Student: Which surface of the target does this minibinder cover? The target is a bacterial protein of the quercetin dioxygenase-like cupin family.

Its sequence is: MEAHNYDWQSVPREQVNETFVRQLITGGGVMLARLELKVGCVVPVHSHHNEQVSTVLSGRIKFFLGERELILGPGETLVIPPHVSHGAEVLEDFVGFDIFNPPREDWINGSDAYLRK

The 93-residue binder starts as: NHDEAPIREIARRLRAGPVETEEEQHNLVEEFMDALLTPEMEAALKANPAFNLRLQMRLHDRLVARLEAEDPEEALREAAEDYFREYDAWARR

Backbone model:
């Protein structure tokens, strides 16, 4: 296993739906996703075994976490433990990162139908 | 009133075999929610994404907790009734 360097400009951009673009860098134990989400983008409620760390570079996003609702802006980070149900609404055009441990296999193999509407 | 035929169909599938993967779980939950929507409800929820996400959160957690219920049809009916009750209370405002 060798160290690999990446430039985001060279990472393929996937248009998941009209408001959702992602770029994925996947290591052996961690996935780093760069996300570009337009205002009005909605991520439906779901859960997964992957621990998720979401951090905002620009924009505003509202997370729904059971009974809690949180709005995150630039420089703010949220840790979502495994199996915690969550959804999101983008309030201002968003750029940020999601980190997953382990990598999201459904994002790698394109079996994430719930996002592709 | 809502058509219970989709509830019975999903219950039949759950009796035929367990949900094995997260993808199957996601697809079943989405199929169930879609089956409950009328065009009027869908339009209203799309116009109110925060309420829609709150409604989804409650239904999702309840449904996932009940995927291995002894009586899947009853579990699905109860989830649907709670969903409609919450939607109707909101829509009256």
């Amino acid at each position: 296993m060798e160290a690999h360097n990446y430039d985001w400009q060279s990472v393929p951009r996937e248009q998941v739906n009209e408001t959702f673009v992602r770029q994925l860098i996947t290591g052996g134990g961690v996935m780093l996703a760069r996300l570009e989400l337009k205002v009005g983008c909605v991520v439906p409620v779901h859960s997964h075994h992957n621990e998720q760390v979401s951090t905002v570079l620009s924009g505003r996003i509202k997370f729904f976490l059971g009974e809690r609702e949180l709005i995150l802006g630039p420089g703010e980070t949220l840790v979502i433990p495994p199996h915690v149900s969550h959804g999101a609404e983008v309030l201002e055009d968003f750029v940020g990162f999601d980190i997953f441990n382990p990598p999201r296999e459904d994002w790698i193999n394109g079996s994430d139908a719930y996002l592709r509407k | 009133n809502h058509d219970e035929a989709p509830i019975r169909e999903i219950a039949r599938r759950l009796r035929a075999g367990p949900v094995e993967t997260e993808e199957e779980q996601h697809n079943l939950v989405e199929e169930f929610m879609d089956a409950l929507l009328t065009p009027e409800m869908e339009a209203a929820l799309k116009a109110n994404p925060a309420f829609n996400l709150r409604l989804q959160m409650r239904l999702h957690d309840r449904l996932v907790a009940r995927l291995e219920a002894e009586d899947p049809e009853e579990a699905l009916r109860e989830a649907a009734e709670d969903y409609f009750r919450e939607y109707d209370a909101w829509a009256r405002r």

Tutor: The binder's fourth helix lies across strands and loops around target Val45, Phe64 and Glu89. Its second helix meets the target's histidine-rich loop, His46 to His49, and the region around Tyr114. The structures and binding effects described here may be plausible, but all are computed rather than measured.

Student: Does the variant with Ala50 to Glu, Arg54 to Tyr and Gln56 to Tyr retain less affinity than the parent sequence, meaning the best design so far?

Tutor: Yes, it is predicted to retain far less. In the parent sequence's fourth helix, Ala50 and Arg54 rest against target Phe64, Arg54 forms a salt bridge with target Glu69, and Gln56 hydrogen-bonds to the backbone of target Val45. The variant has no reliable placement, and no single mutation can be blamed.

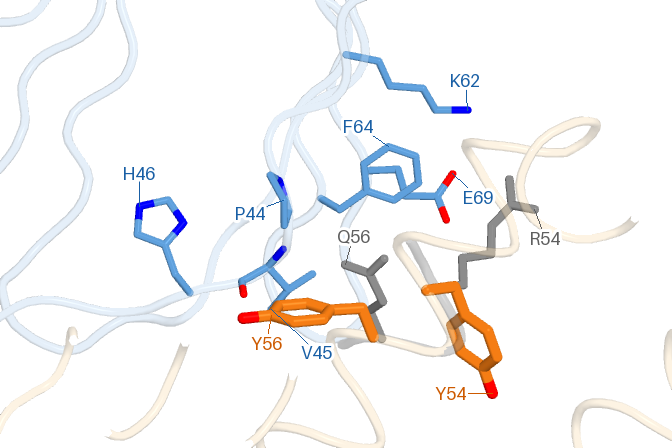
Arg54 to Tyr and Gln56 to Tyr, overlaid on the parent's pose, with old side chains gray, new ones orange, and target residues including Val45, Phe64 and Glu69 blue. In every panel, a dashed line is a polar contact in that particular model; the text follows the consensus of the predictions, so the two can differ.

Student: Does the variant with His26 to Asn, Lys46 to Ala and Ala47 to Arg bind more tightly?

Tutor: No, predicted binding is essentially unchanged. On the second helix, Asn26 keeps histidine's contacts with target His46, Tyr114 and the Ser47 backbone. Binder positions 46 and 47, on the third helix, make no steady target contact before or after. Some second-helix contacts shift, but the parent sequence stays.

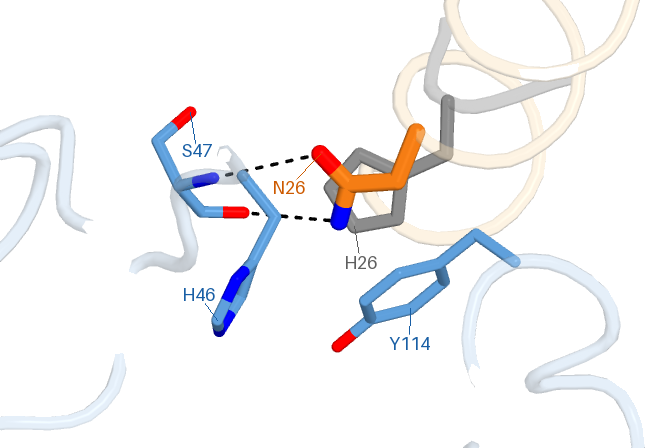
His26 to Asn beside target His46, Ser47 and Tyr114.

Student: Is binding gained or reduced with Ala50 to Leu?

Tutor: Greatly reduced, in the prediction. Alanine's methyl group sits against target Phe64, whereas the leucine variant finds no dependable binding arrangement. Leucine often suits an aromatic neighbour, so the likely problem is lack of room.

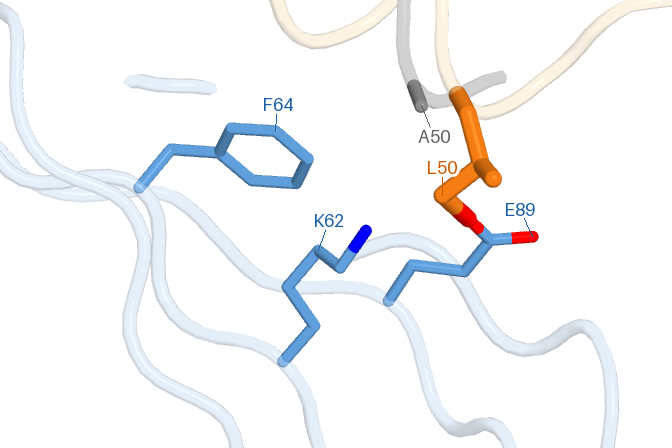
Ala50 to Leu near target Lys62, Phe64 and Glu89.

Student: Would Ala50 to Trp likely compromise the binder's hold?

Tutor: Yes, severe weakening is predicted. A broad, rigid ring system replaces the methyl beside target Phe64, and the binder's position becomes uncertain. That bulk may keep the fourth helix from settling onto the strands.

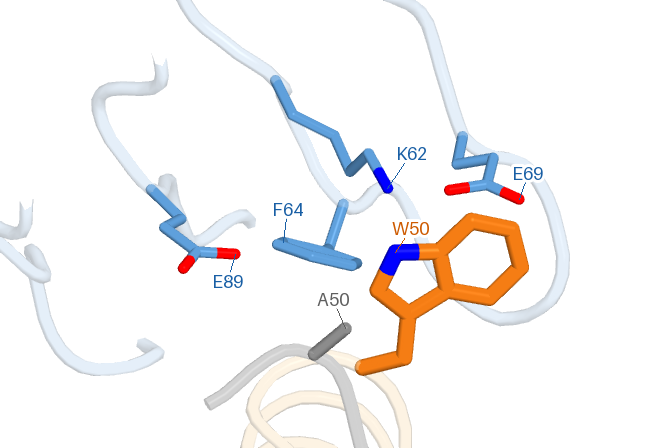
Ala50 to Trp with target Lys62, Phe64, Glu69 and Glu89.

Student: With Arg54 to Lys, Met57 to Leu and Asp61 to Gly, would you call the result a stronger or weaker binder?

Tutor: Much weaker, as modelled. These mutations alter the fourth helix's salt bridge to target Glu69, its broad methionine contact around target Val45 and Phe64, and a hydrogen bond to target Ser85. Lysine keeps the charge with less reach, leucine branches, and glycine can loosen helices. No trustworthy complex emerges, and their effects cannot be separated.

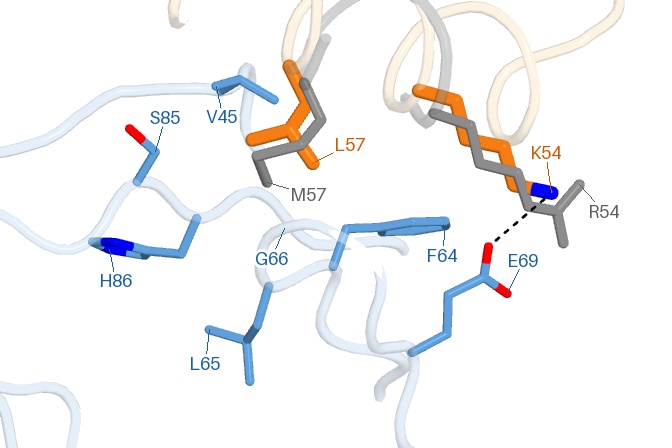
Met57 to Leu and Arg54 to Lys near target Val45, Phe64, Glu69 and Ser85.

Student: Does the variant with Leu53 to Phe, Arg54 to Val and Met57 to Val retain less affinity?

Tutor: Yes, far less is predicted. Binder Leu53 normally nestles among target Val42, Phe64, Ala88 and Glu89. This variant enlarges it while shortening two neighbours on the same helix face, and cannot be placed with confidence. The combination probably spoils the fit, and valine cannot form arginine's salt bridge.

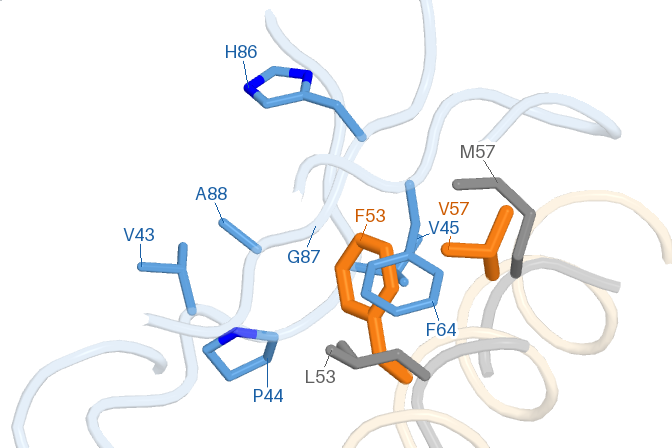
Leu53 to Phe and Met57 to Val, overlaid on the parent's pose near target Val45, Phe64 and Ala88.

Student: Does Met57 to Val alone make the binder bind more tightly?

Tutor: No, computed binding is weaker. Valine still touches target Val45, Phe64 and Gly66, but loses methionine's contacts with Leu65, Ser85 and His86. Being hydrophobic seems insufficient without the reach to span this patch.

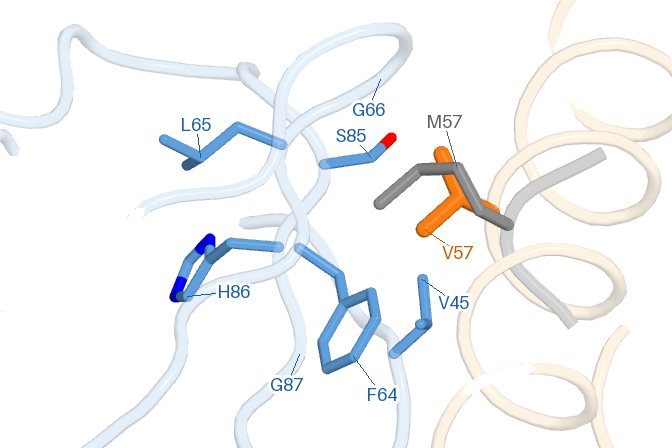
Met57 to Val among target Val45, Phe64, Ser85 and His86.

Student: Is binding gained or reduced with Ala50 to Met?

Tutor: Sharply reduced, according to the prediction. Alanine's contact with target Phe64 gives way to an uncertain complex. Even a flexible, unbranched chain fares like leucine and tryptophan, which points to size as the limit.

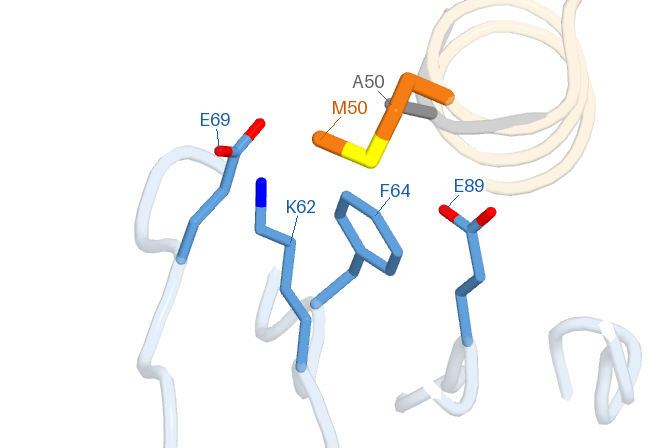
Ala50 to Met near target Lys62, Phe64, Glu69 and Glu89.

Student: Would Asn27 to Leu, Pro49 to Asn and Met57 to Phe likely compromise the hold?

Tutor: Yes, it is expected to weaken. Binder position 27 only grazes target Ala113 either way. Binder Asn49 adds contact with target Val42 and a hydrogen bond to Glu89, but Phe57 loses target His86, and binder Leu53 loses target Ala88. The rigid ring may disturb packing, though its effect isn't isolated.

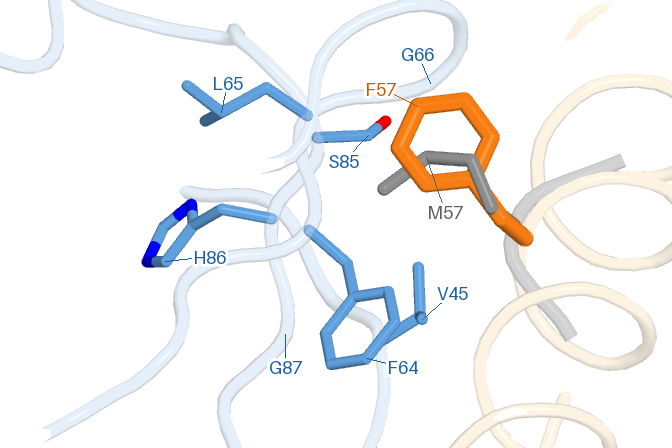
Met57 to Phe with target Val45, Phe64, Ser85 and His86.

Student: Would Glu23 to Pro give a stronger or weaker binder?

Tutor: Neither; the prediction is comparable to before. This residue trades contact with target Ser111 for Asp106, and binder Asn27 gains a hydrogen bond to the backbone of target Tyr114. Proline may be tolerated because it sits early in the second helix. The starting design remains the parent sequence.

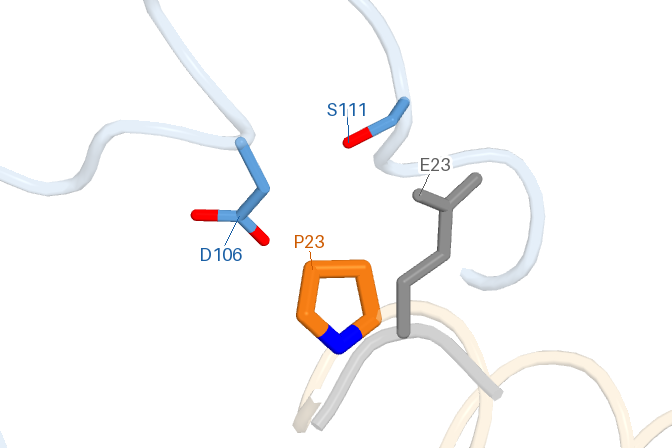
Glu23 to Pro near target Asp106 and Ser111.

Student: Does the variant with only His26 to Asn retain less affinity?

Tutor: No, it is predicted to hold far more, and it becomes the parent sequence. Asn26 still meets target His46 and Tyr114 and hydrogen-bonds to the Ser47 backbone. Nearby, binder Glu22 gives up contacts with target His49 and gains hydrogen bonds to Ser47 and His83, while binder Glu23 leaves target Ser111.

The smaller amide may let the helix seat better against the loop. The two third-helix mutations that accompany it in the earlier variant apparently cancel this benefit, for reasons the contacts don't reveal.

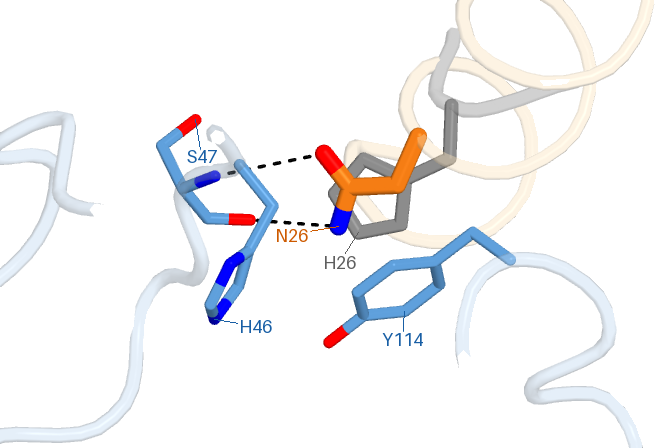
His26 to Asn with target His46, Ser47 and Tyr114.

Student: Does the Glu23 to Phe variant bind more tightly than this parent sequence?

Tutor: Yes, tighter binding is predicted, and the mutation is carried forward. Glutamate touches target Asp106; phenylalanine keeps that contact and adds target His48 and His49. An aromatic ring can lie against histidines, and removing a negative charge beside aspartate may also help.

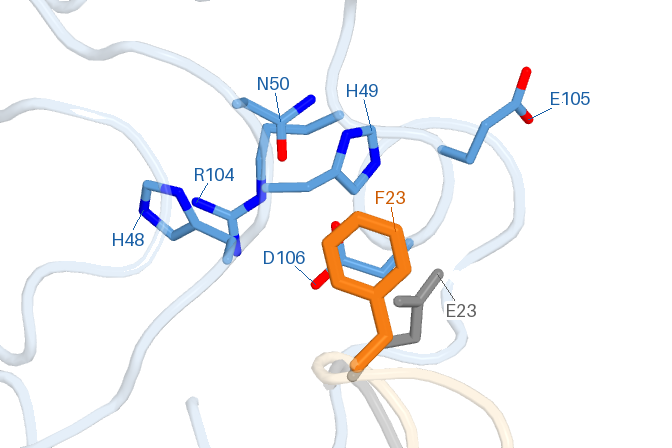
Glu23 to Phe beside target His48, His49 and Asp106.

Student: Is binding gained or reduced with Phe23 to Ala?

Tutor: Reduced, as modelled, so Phe23 stays. Alanine loses target His48, His49 and Asp106 and touches only Ser111. Binder Glu22 also returns from target Ser47 and His83 to His49. Since alanine is uncharged too, the ring itself seems to matter.

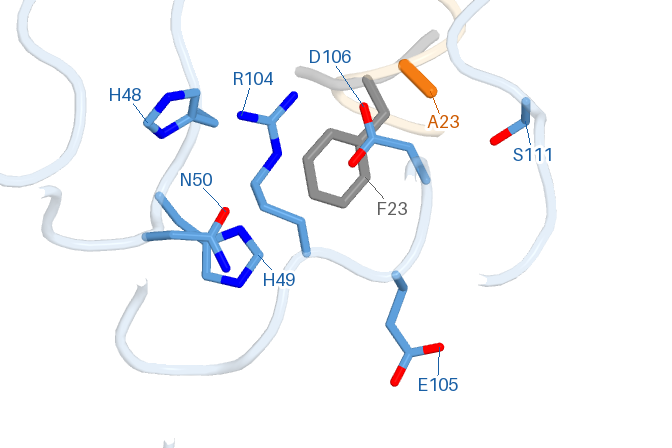
Phe23 to Ala near target His48, His49, Asp106 and Ser111.

Student: Would Ala50 to Ser likely compromise the hold?

Tutor: Unlikely; the predicted hold stays about the same. In this parent sequence, Ala50 only brushes target Phe64 and Glu89, whereas serine hydrogen-bonds to target Lys62 and Glu89. It appears small enough to fit, but its bonds may merely replace bonds to water. The parent sequence is unchanged.

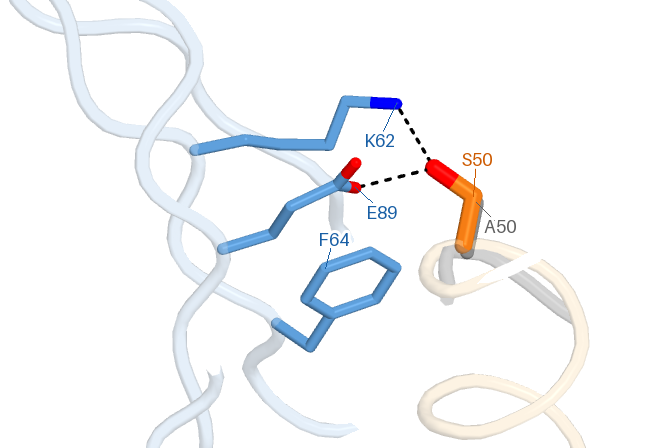
Ala50 to Ser with target Lys62, Phe64 and Glu89.

Student: If Met57 to Trp is made, would you call the binder stronger or weaker?

Tutor: Far weaker, by prediction. Tryptophan reaches target Ser85 but loses Phe64. Binder Leu53 also loses its packing against target Gly87, and binder Arg54 against target Glu69. Taken with valine's result, this suggests a site suited to a long but slender chain.

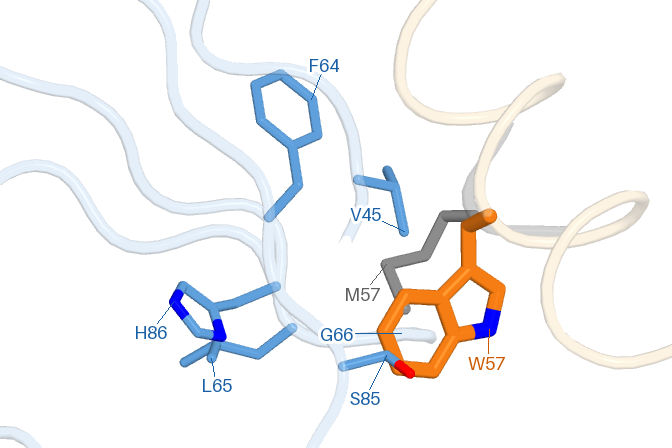
Met57 to Trp among target Val45, Phe64, Gly66 and Ser85.

Student: Does the Arg54 to Asn variant retain less affinity?

Tutor: Yes, its computed affinity is much lower. Asparagine still touches target Phe64, but a hydrogen bond replaces the salt bridge to target Glu69, and binder Glu22 loses contacts farther away. Arginine's reach and charge pairing apparently outweigh any repulsion from nearby target Lys62.

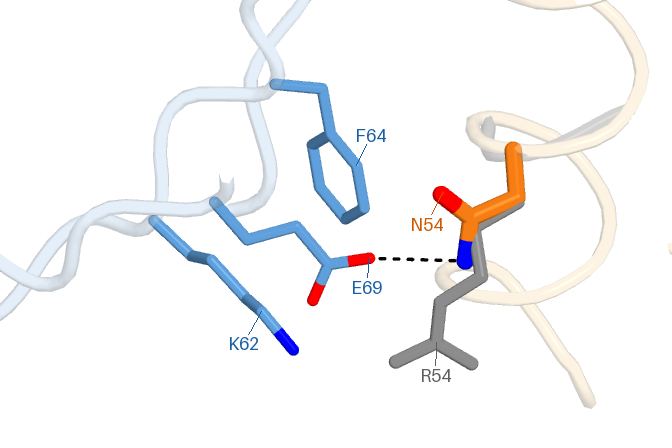
Arg54 to Asn near target Lys62, Phe64 and Glu69.

Student: Does the variant with Asp3 to Tyr, Glu30 to Ala and Ala50 to Ser bind more tightly?

Tutor: Yes, it is predicted to, and all three are kept. Binder position 3, on the first helix, has no lasting target contact either way. On the second helix, Ala30 keeps target Tyr114 but drops glutamate's contacts with Pro44 and Lys117. Binder Ser50 again hydrogen-bonds to target Lys62 and Glu89. Serine alone makes little difference, so the gain presumably involves one or both other mutations, but the contacts don't explain it.

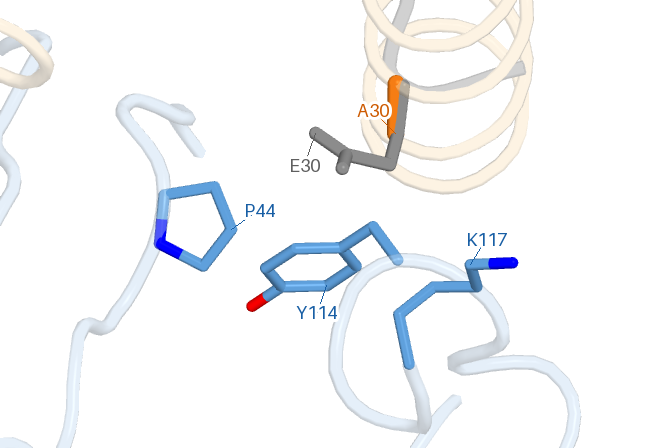
Glu30 to Ala beside target Pro44, Tyr114 and Lys117.

Student: Which design is best overall?

Tutor: That variant, which is predicted to bind far better than the start, with a confidently modelled interface. It carries Asp3 to Tyr, Glu23 to Phe, His26 to Asn, Glu30 to Ala and Ala50 to Ser.

Its sequence is: NHYEAPIREIARRLRAGPVETEFEQNNLVAEFMDALLTPEMEAALKANPSFNLRLQMRLHDRLVARLEAEDPEEALREAAEDYFREYDAWARR

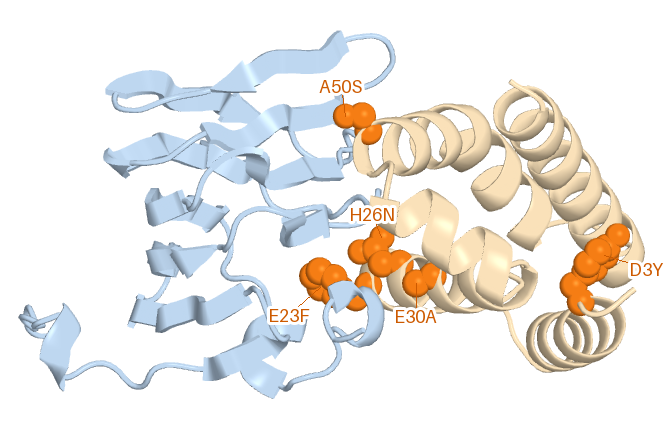
The final complex, with the target pale blue, the binder pale orange, and side chains that differ from the start as orange spheres.

Student: What does this target want from a binder?

Tutor: On the binder's second helix, the predictions favor a compact amide at position 26, against target His46, Ser47 and Tyr114, and an aromatic ring at 23, against target His48 and His49. Both accompany hydrogen bonds from binder Glu22 to target Ser47 and His83.

On the fourth helix, they favor flexible methionine at 57, spanning target Val45 and Phe64, arginine at 54, paired with target Glu69, and something as small as alanine or serine at 50. Binder Leu53 adds hydrophobic packing, while Gln56 and His60 hydrogen-bond to the target's Val45 backbone and Ser85, though none of those three is varied alone.

The predictions argue against bulk at binder position 50, a short neutral residue at 54, and either a short branched chain or a large ring at 57. Around target Phe64, they favor a side chain that fits over one that is simply larger or more hydrophobic.